Scientist: The starting design is a nanobody against a CENP-V/GFA domain-containing protein from Rhodobacterales. How does it sit?

Target: MTQSPISGRCLCGACRFTLTGPPNWIGHCCCESCRRATASPYTTWIGQPNGTWKLTGPISTYASSPGRTRGFCTTCGTPMFYETHEAPEERHFYAALLNHPDEINPTEVYHKDEQLGWAHP

Nanobody: QVQLVESGGGLVQPRGSLRLSCAASGFTSNLYRMSWYRQAPGKEREMVSTIYLQTGRTNYSDSVKGRFTISRDNAKNTVYLHMNSLKPEDTAVYYCNAVSMTESPWGQGTQVTVSS

The predicted pose of the binder on its target:
Amino acid sequence: MTQSPISGRCLCGACRFTLTGPPNWIGHCCCESCRRATASPYTTWIGQPNGTWKLTGPISTYASSPGRTRGFCTTCGTPMFYETHEAPEERHFYAALLNHPDEINPTEVYHKDEQLGWAHP
Amino acid sequence: QVQLVESGGGLVQPRGSLRLSCAASGFTSNLYRMSWYRQAPGKEREMVSTIYLQTGRTNYSDSVKGRFTISRDNAKNTVYLHMNSLKPEDTAVYYCNAVSMTESPWGQGTQVTVSS
Repeated sequence: MTQSPISGRCLCGACRFTLTGPPNWIGHCCCESCRRATASPYTTWIGQPNGTWKLTGPISTYASSPGRTRGFCTTCGTPMFYETHEAPEERHFYAALLNHPDEINPTEVYHKDEQLGWAHP
Repeated sequence: QVQLVESGGGLVQPRGSLRLSCAASGFTSNLYRMSWYRQAPGKEREMVSTIYLQTGRTNYSDSVKGRFTISRDNAKNTVYLHMNSLKPEDTAVYYCNAVSMTESPWGQGTQVTVSS
């Protein structure tokens, strides 16, 4: 059985990504760093194995701590990915950037104890 | 806080088998990935195997592929490392590691010794 690739883009369209094959995990994250990185009450991650994603376009990076990197579109600032040396075999993409976001149905909620009382995934 | 406790280490003869366990306690619902690492004397800690708790997808270092199997029991919040065809070079302290978005706790380690 083969899976069709899924794709996404930043706000301005200059950065684009494709994901080919099943993710390692998908879930909503309510933790403070995820909220600050996106200016949102939570974000939805796709943990995608290396070798199964492509990202093109103008990317700037921020090294939030040793071994942890966040990438964002240089043109429009859209957060594009997160990676950590503690999970070096994958890159984390934001599900909200998918061109067809309704084709996924994430149900897991991580760091629920940090969830804002006025916003529920 | 998550705490990890390894068990199952010991002395085993070459070509023997052993099963390690890592029991997780505390706020384990935030963990998405658990791994086994090992550290032999005088060497750096190296990844052995990883399992993603949501999907069951696994990854193995080349040195253990075909000989070791990682598995999970979500009801017990426990992961296992089934080690077969053990060799003297597998001698090490084996550590359990877990990952969430905010923390990456480690267990205390369990010694595996494969006699030569």

Colleague: Numbering each chain sequentially, CDR1 meets the target's Trp25, Tyr110, His111 and the Glu86 to Glu89 loop. CDR2 lies against target Asn24, Trp25 and Glu89, while CDR3 sets Met101 among target Trp25, Cys29, Trp45 and His111. The structures and every rise or fall in binding are computed, without experimental confirmation.

Scientist: Take the nanobody's leucine 53 to proline and serine 100 to threonine. Leu53 has no steady contact, and Ser100 grazes target His111.

Colleague: The predicted effect is strongly negative, and no reliable pose emerges. Such sparse contacts don't explain why.

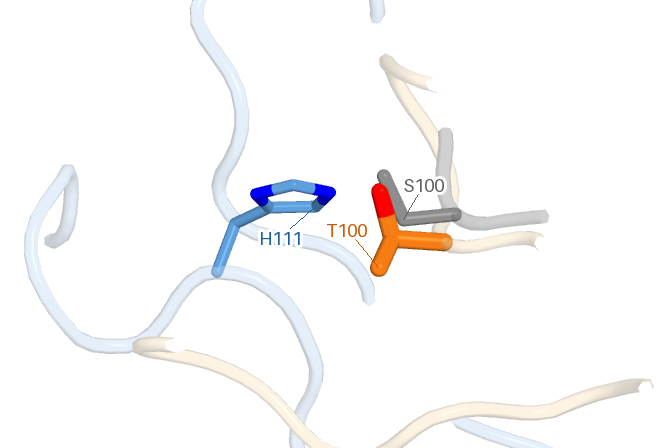
Serine 100 to threonine near target His111, with the old side chain gray, the new one orange and target residues blue. Dashes in these pictures mark polar contacts in a single prediction; the description keeps to bonds found in a majority of the models.

Scientist: What about asparagine 30 to lysine with leucine 31 to proline? Asn30 hydrogen-bonds to target His111, and Leu31 brushes target Tyr110.

Colleague: Computed binding goes up, making this mutant the reference, the design to beat. Lys30 packs on target Glu108 and Tyr110, while Pro31 still brushes Tyr110. The binder's Ser29 takes over bonding to the His111 backbone, and its Gln54 bonds to Glu108. Lysine may suit the acidic neighbor and proline may steady the loop, but their contributions aren't separated.

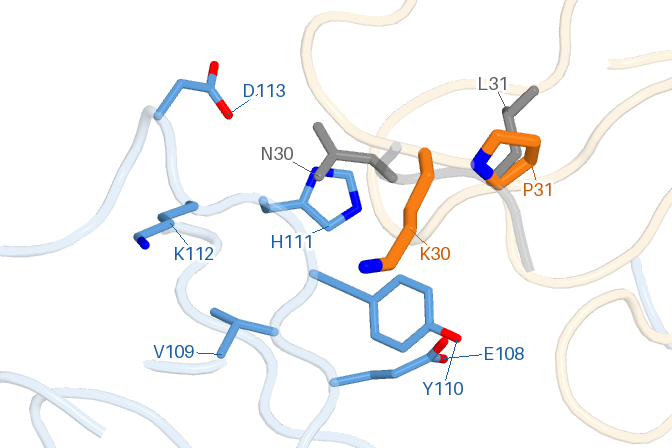
Asparagine 30 to lysine and leucine 31 to proline beside target Glu108, Tyr110 and His111.

Scientist: And lysine 30 to serine with valine 99 to alanine? Lys30 has those new contacts, and Val99 rests on target Glu86.

Colleague: That scores far below the reference. Ser30 hardly reaches target Tyr110 and Ala99 has no stable contact, so lost packing at either site could be responsible.

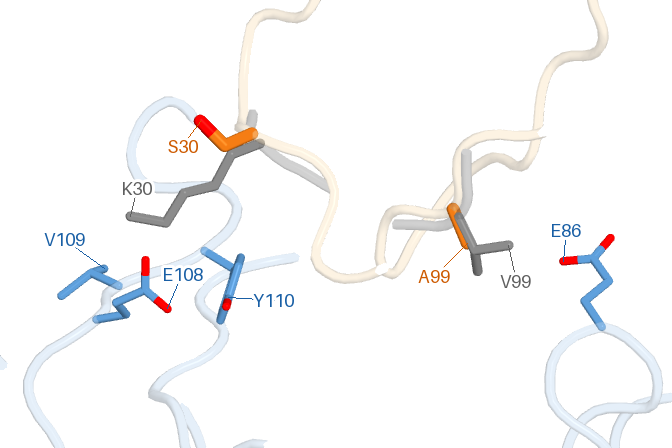
Lysine 30 to serine and valine 99 to alanine, with target Glu86, Glu108 and Tyr110.

Scientist: Consider arginine 33 to alanine and tyrosine 52 to lysine. Arg33 bonds to the target's Glu86 backbone, touches Ala87 and salt-bridges Glu89. Tyr52 packs on target Asn24, Trp25, Glu89 and Glu90, hydrogen-bonding to Glu89.

Colleague: The pair is predicted to be severely deleterious, with no dependable pose. Lysine supplies a positive charge, but presumably can't replace both the salt bridge and the ring.

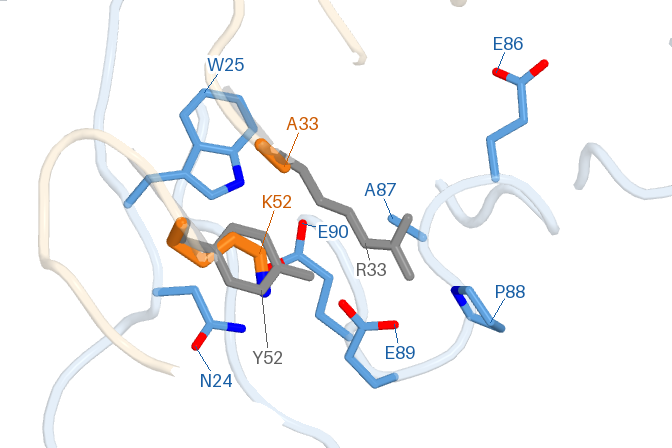
Arginine 33 to alanine and tyrosine 52 to lysine, overlaid on the reference pose near target Trp25, Glu86 and Glu89.

Scientist: How about arginine 57 to lysine with valine 99 to alanine? Arg57 packs and hydrogen-bonds on target Asn24, and Val99 meets target Glu86.

Colleague: It comes out far behind in the prediction. Lys57 bonds to target Asn24 and the Pro22 backbone, but Ala99 loses contact. The binder's Tyr52 also stops packing on Glu89 and Glu90, and Gln54 releases Glu108. Ala99 recurs in two poor mutants, which makes it suspect.

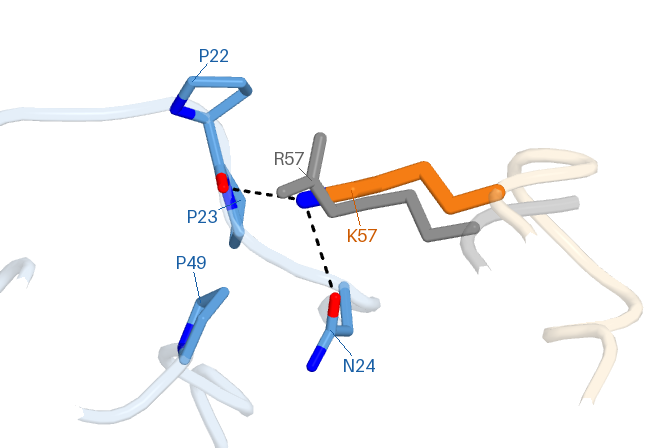
Arginine 57 to lysine near target Pro22 and Asn24.

Scientist: Suppose lysine 30 to serine, at target Glu108 and Tyr110, comes with valine 99 to leucine, at target Glu86.

Colleague: That is predicted to be neutral, so the reference stays. Ser30 again only grazes Tyr110, but Leu99 keeps packing on Glu86. The binder's Met101 gains target Tyr82, while Ser104 leaves Glu86. Only position 99 differs from the earlier Ser30 mutant, suggesting it needs more bulk than alanine offers.

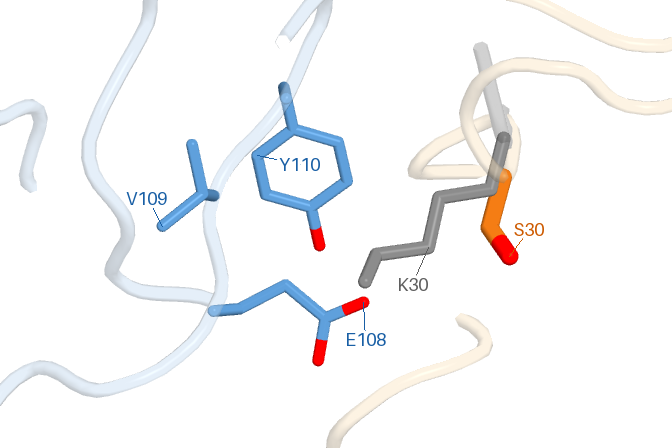
Lysine 30 to serine beside target Glu108 and Tyr110.

Scientist: What of arginine 33 to leucine and tyrosine 52 to aspartate? Both original residues engage target Glu89.

Colleague: Computed binding falls steeply, and no convincing pose remains. Removing a positive charge and adding a negative one beside the target's glutamates probably causes repulsion.

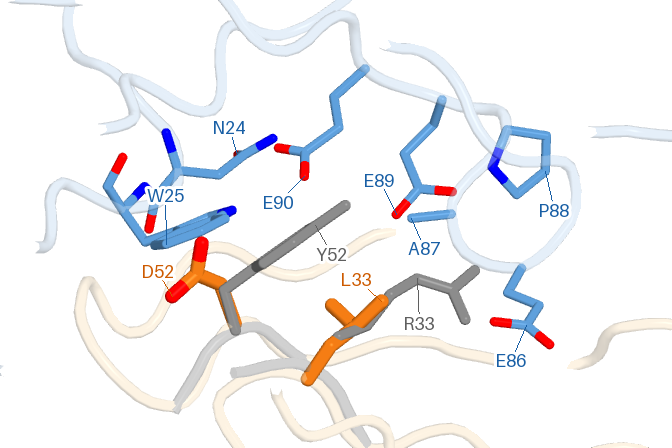
Arginine 33 to leucine and tyrosine 52 to aspartate, overlaid on the reference pose near target Glu86, Glu89 and Glu90.

Scientist: Take tyrosine 52 to phenylalanine with serine 100 to alanine. Tyr52 bonds to target Glu89, and Ser100 skims target His111.

Colleague: The predicted effect is heavily negative, without a trustworthy pose. Each substitution removes a hydroxyl, and this mutant alone can't say which matters.

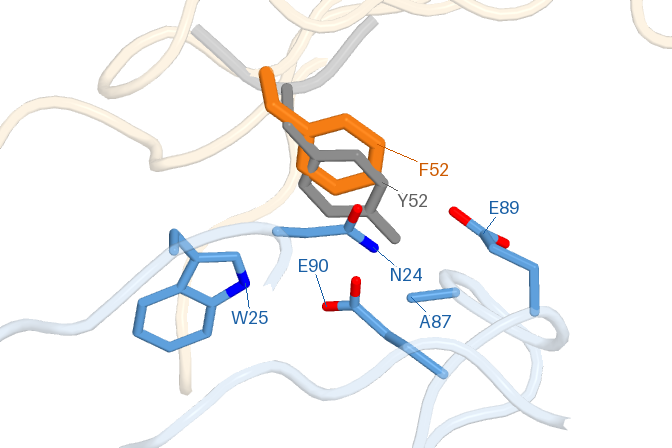
Tyrosine 52 to phenylalanine near target Asn24, Trp25 and Glu89.

Scientist: And serine 29 to arginine with threonine 50 to arginine? Ser29 bonds to the target's His111 backbone, while Thr50 just reaches target Glu89.

Colleague: This scores far below the reference and has no settled pose. Despite the acidic residues nearby, either arginine may be too large.

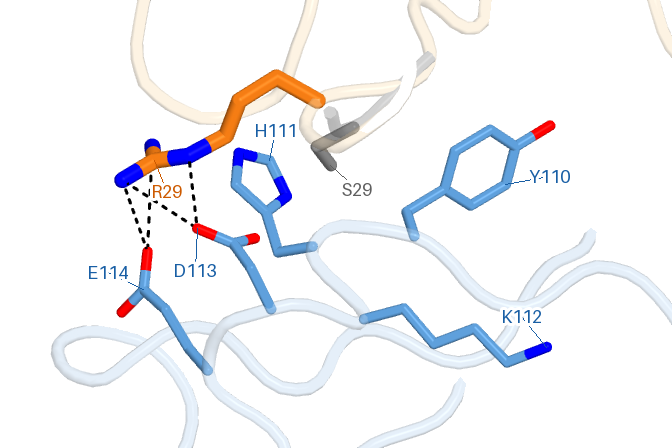
Serine 29 to arginine beside target Tyr110, His111 and Asp113.

Scientist: What happens with threonine 55 to lysine and methionine 101 to aspartate? Thr55 bonds to the target's Asn24 backbone. Met101 packs on target Trp25, Cys29, Trp45 and His111, with a backbone bond to His111.

Colleague: Computed binding drops sharply, leaving no credible pose. Burying a carboxylate in that largely hydrophobic pocket is likely costly, though Lys55 may contribute.

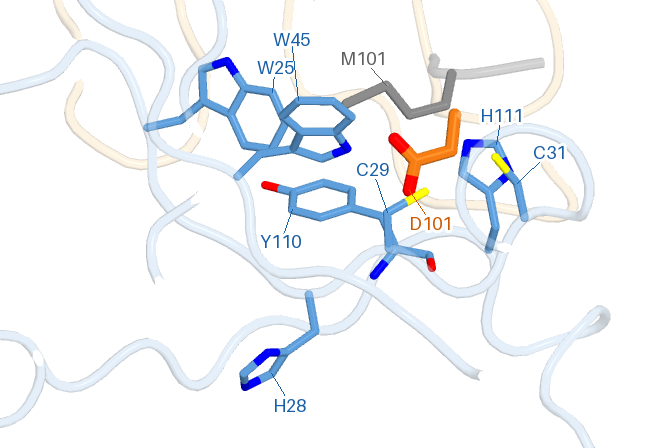
Methionine 101 to aspartate, overlaid on the reference pose among target Trp25, Cys29, Trp45 and His111.

Scientist: Consider tyrosine 52 to threonine and serine 104 to threonine. Tyr52 spans target Trp25 and Glu89, and Ser104 touches target Glu86.

Colleague: The mutant comes out far behind in the prediction, with its placement unresolved. Threonine probably can't cover the ring's surface, although the change at 104 isn't isolated.

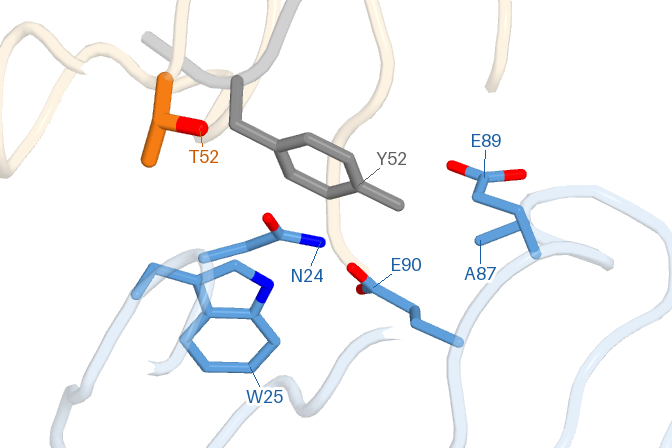
Tyrosine 52 to threonine near target Trp25, Glu89 and Glu90.

Scientist: How about serine 29 to tyrosine with threonine 55 to arginine? The originals bond to the target backbone at His111 and Asn24, respectively.

Colleague: They are predicted to be highly deleterious together, and no reliable pose appears. Small residues lying so close to the backbone may leave little room for larger ones.

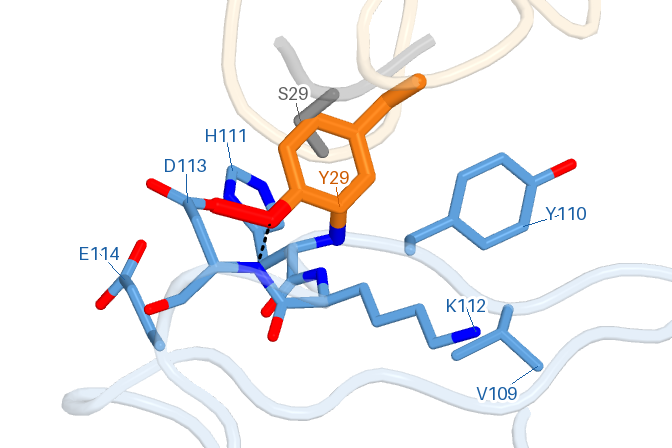
Serine 29 to tyrosine beside target Tyr110, His111 and Asp113.

Scientist: And threonine 28 to tyrosine with serine 100 to tyrosine? Thr28 only brushes target Asp113, as Ser100 does His111.

Colleague: The predicted effect is strongly negative. Tyr28 packs on Asp113, while Tyr100 still just grazes His111. The binder's Arg57 gains a bond to the target's Pro22 backbone, and Gln54 loses its bond to Glu108. These shifts hardly account for so large a drop.

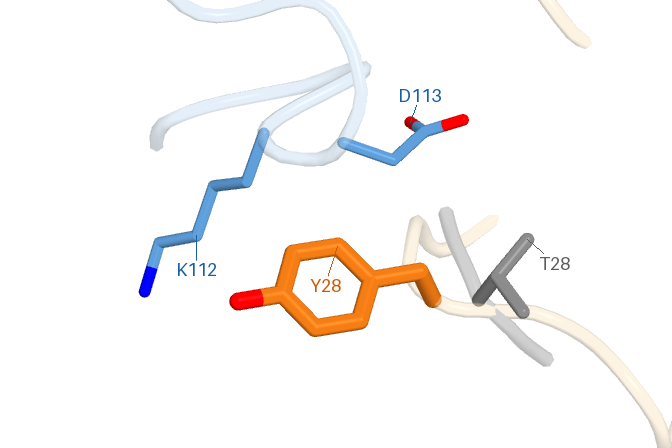
Threonine 28 to tyrosine near target Lys112 and Asp113.

Scientist: What about tyrosine 52 to valine, against target Trp25 and Glu89, plus serine 100 to alanine, beside target His111?

Colleague: It scores far below the reference, with no dependable pose. Valine lacks the ring's reach, but Ala100 also appeared in an earlier poor mutant, so either could be responsible.

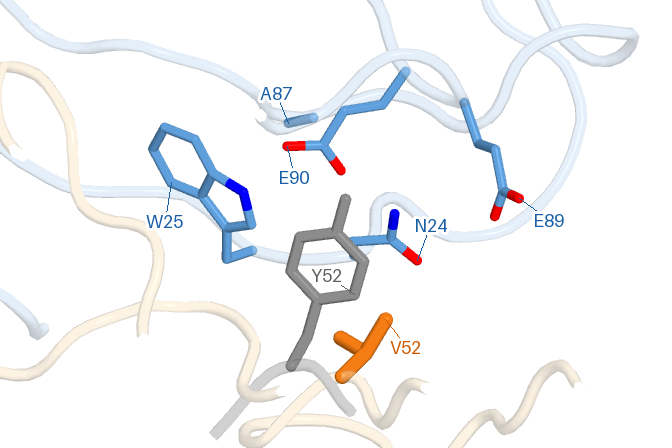
Tyrosine 52 to valine near target Asn24, Trp25 and Glu89.

Scientist: Take serine 29 to alanine and serine 104 to glycine. Ser29 bonds and packs at target His111, and Ser104 rests on target Glu86.

Colleague: Computed binding is about unchanged, and the reference stands. Ala29 keeps the packing without the bond, Gly104 scarcely meets Glu86, and the binder's Met101 gains target Tyr82. Neither hydroxyl appears essential.

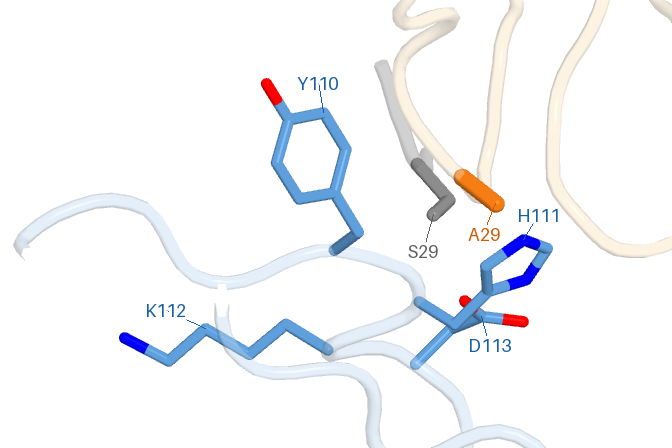
Serine 29 to alanine beside target His111.

Scientist: Suppose tyrosine 52 to phenylalanine comes with serine 100 to threonine. Tyr52 bonds to target Glu89, and Ser100 lies lightly against target His111.

Colleague: This is predicted to be neutral and isn't carried forward. Phe52 keeps the packing without the hydrogen bond, Thr100 grazes His111, and the binder's Arg33 adds packing on Glu89. The ring seems to matter more than its hydroxyl. Since Phe52 fared badly with Ala100, position 100 may need a small polar side chain, perhaps to shape CDR3.

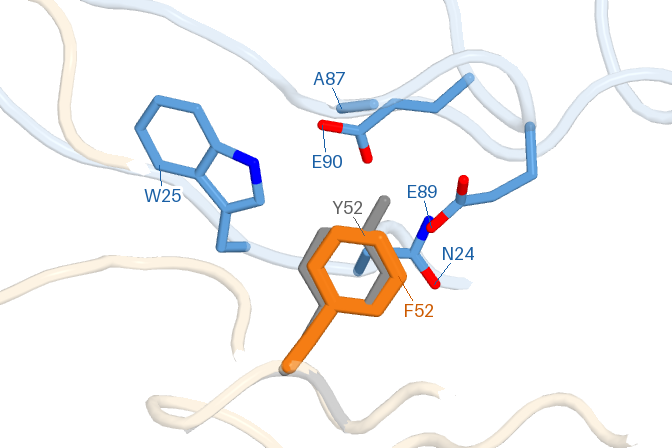
Tyrosine 52 to phenylalanine near target Trp25, Glu89 and Glu90.

Scientist: And tyrosine 32 to lysine with serine 100 to glycine? Tyr32 packs on target Trp25 and Tyr110, while Ser100 skims target His111.

Colleague: Computed binding goes down sharply, with no convincing pose. Lost aromatic packing, a looser CDR3, or both could explain it.

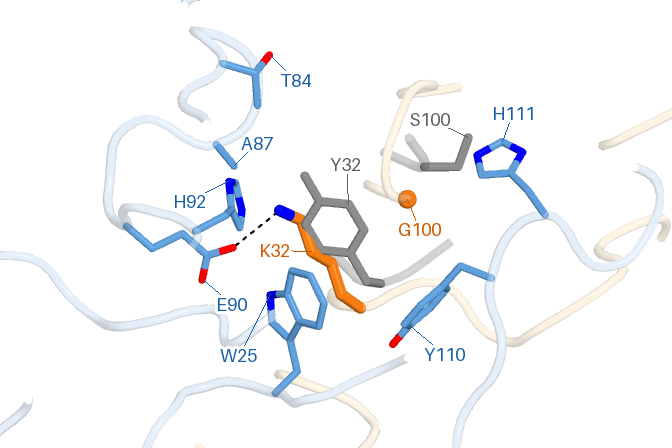
Tyrosine 32 to lysine and serine 100 to glycine, with target Trp25, Tyr110 and His111.

Scientist: What does leucine 53 to proline with serine 100 to threonine do in the current reference? Leu53 still lacks steady contact, and Ser100 brushes target His111.

Colleague: Here it comes out ahead in the prediction and becomes the reference. Pro53 and Thr100 add no contacts themselves, but the binder's Gln54 gains a hydrogen bond to target Tyr110, while Met101 leaves Trp25. The effect may work through loop shape. This pair fared very poorly in the starting design, so it apparently depends on Lys30, Pro31 or both.

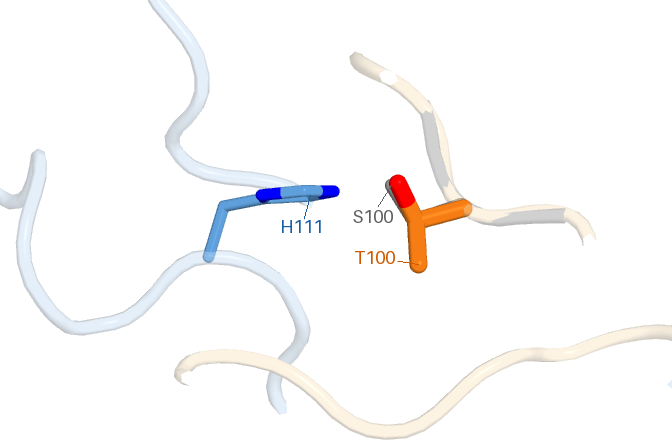
Serine 100 to threonine beside target His111.

Scientist: How about tyrosine 52 to phenylalanine with threonine 102 to tyrosine? Tyr52 now bonds to target Glu89 and Glu90, and Thr102 packs on target Cys31 and His111.

Colleague: The predicted effect is negative. Phe52 keeps its packing but loses both bonds. Tyr102 retains the old contacts and adds bonds to target Glu114 and the Glu32 backbone, while the binder's Arg33 and Met101 gain packing on Glu89 and Trp25. Tyr52's hydroxyl may matter more with two partners, or Tyr102 may carry a cost that contacts don't reveal.

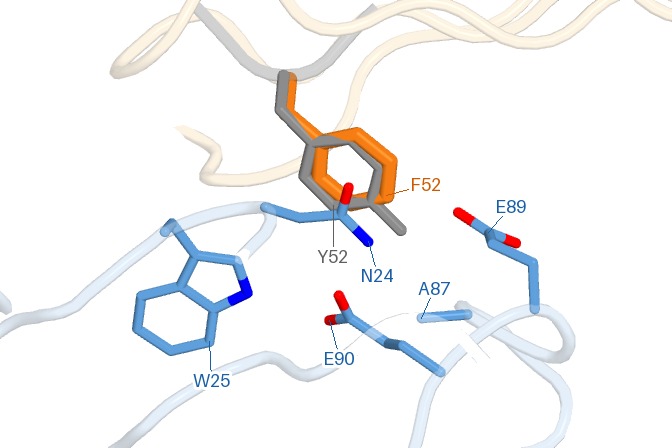
Tyrosine 52 to phenylalanine beside target Asn24, Trp25, Glu89 and Glu90.

Scientist: Which design is best overall?

Colleague: The one carrying Lys30, Pro31, Pro53 and Thr100. It scores far above the start in the prediction, with moderate confidence in the modelled interface, where Lys30 now salt-bridges target Glu108.

Final nanobody: QVQLVESGGGLVQPRGSLRLSCAASGFTSKPYRMSWYRQAPGKEREMVSTIYPQTGRTNYSDSVKGRFTISRDNAKNTVYLHMNSLKPEDTAVYYCNAVTMTESPWGQGTQVTVSS

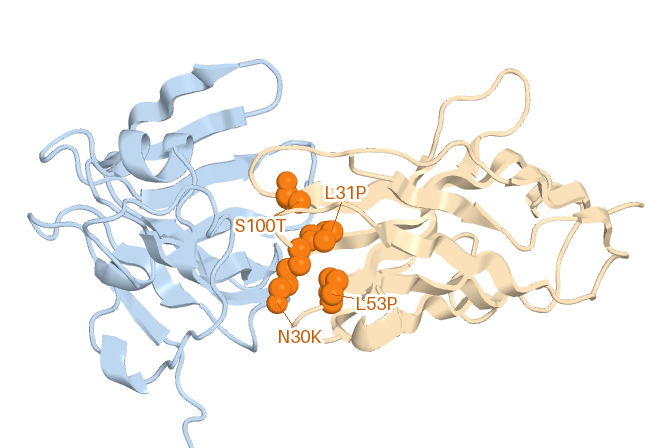
The final complex, with the target pale blue, the binder pale orange and side chains that differ from the start as orange spheres.

Scientist: What does this target want from a binder?

Colleague: The predictions favor aromatic rings at binder positions 32 and 52 against target Trp25, Arg33 facing Glu89, and hydrophobic Met101 in the pocket by Cys29 and Trp45. Polar Gln54, Thr55 and Arg57 hold the target's Asn24 to Ile26 strand. Position 29 suits a small residue, 99 valine or leucine, and 100 serine or threonine. Lysine at 30 complements Glu108 but seems replaceable, and the prolines at 31 and 53 are supported only in combination.

Because the substitutions come in pairs, the cautions are inferences: avoid acidic residues at 52 or 101, bulk at 29 or 55, alanine at 99 or 100, and losing the rings or Arg33.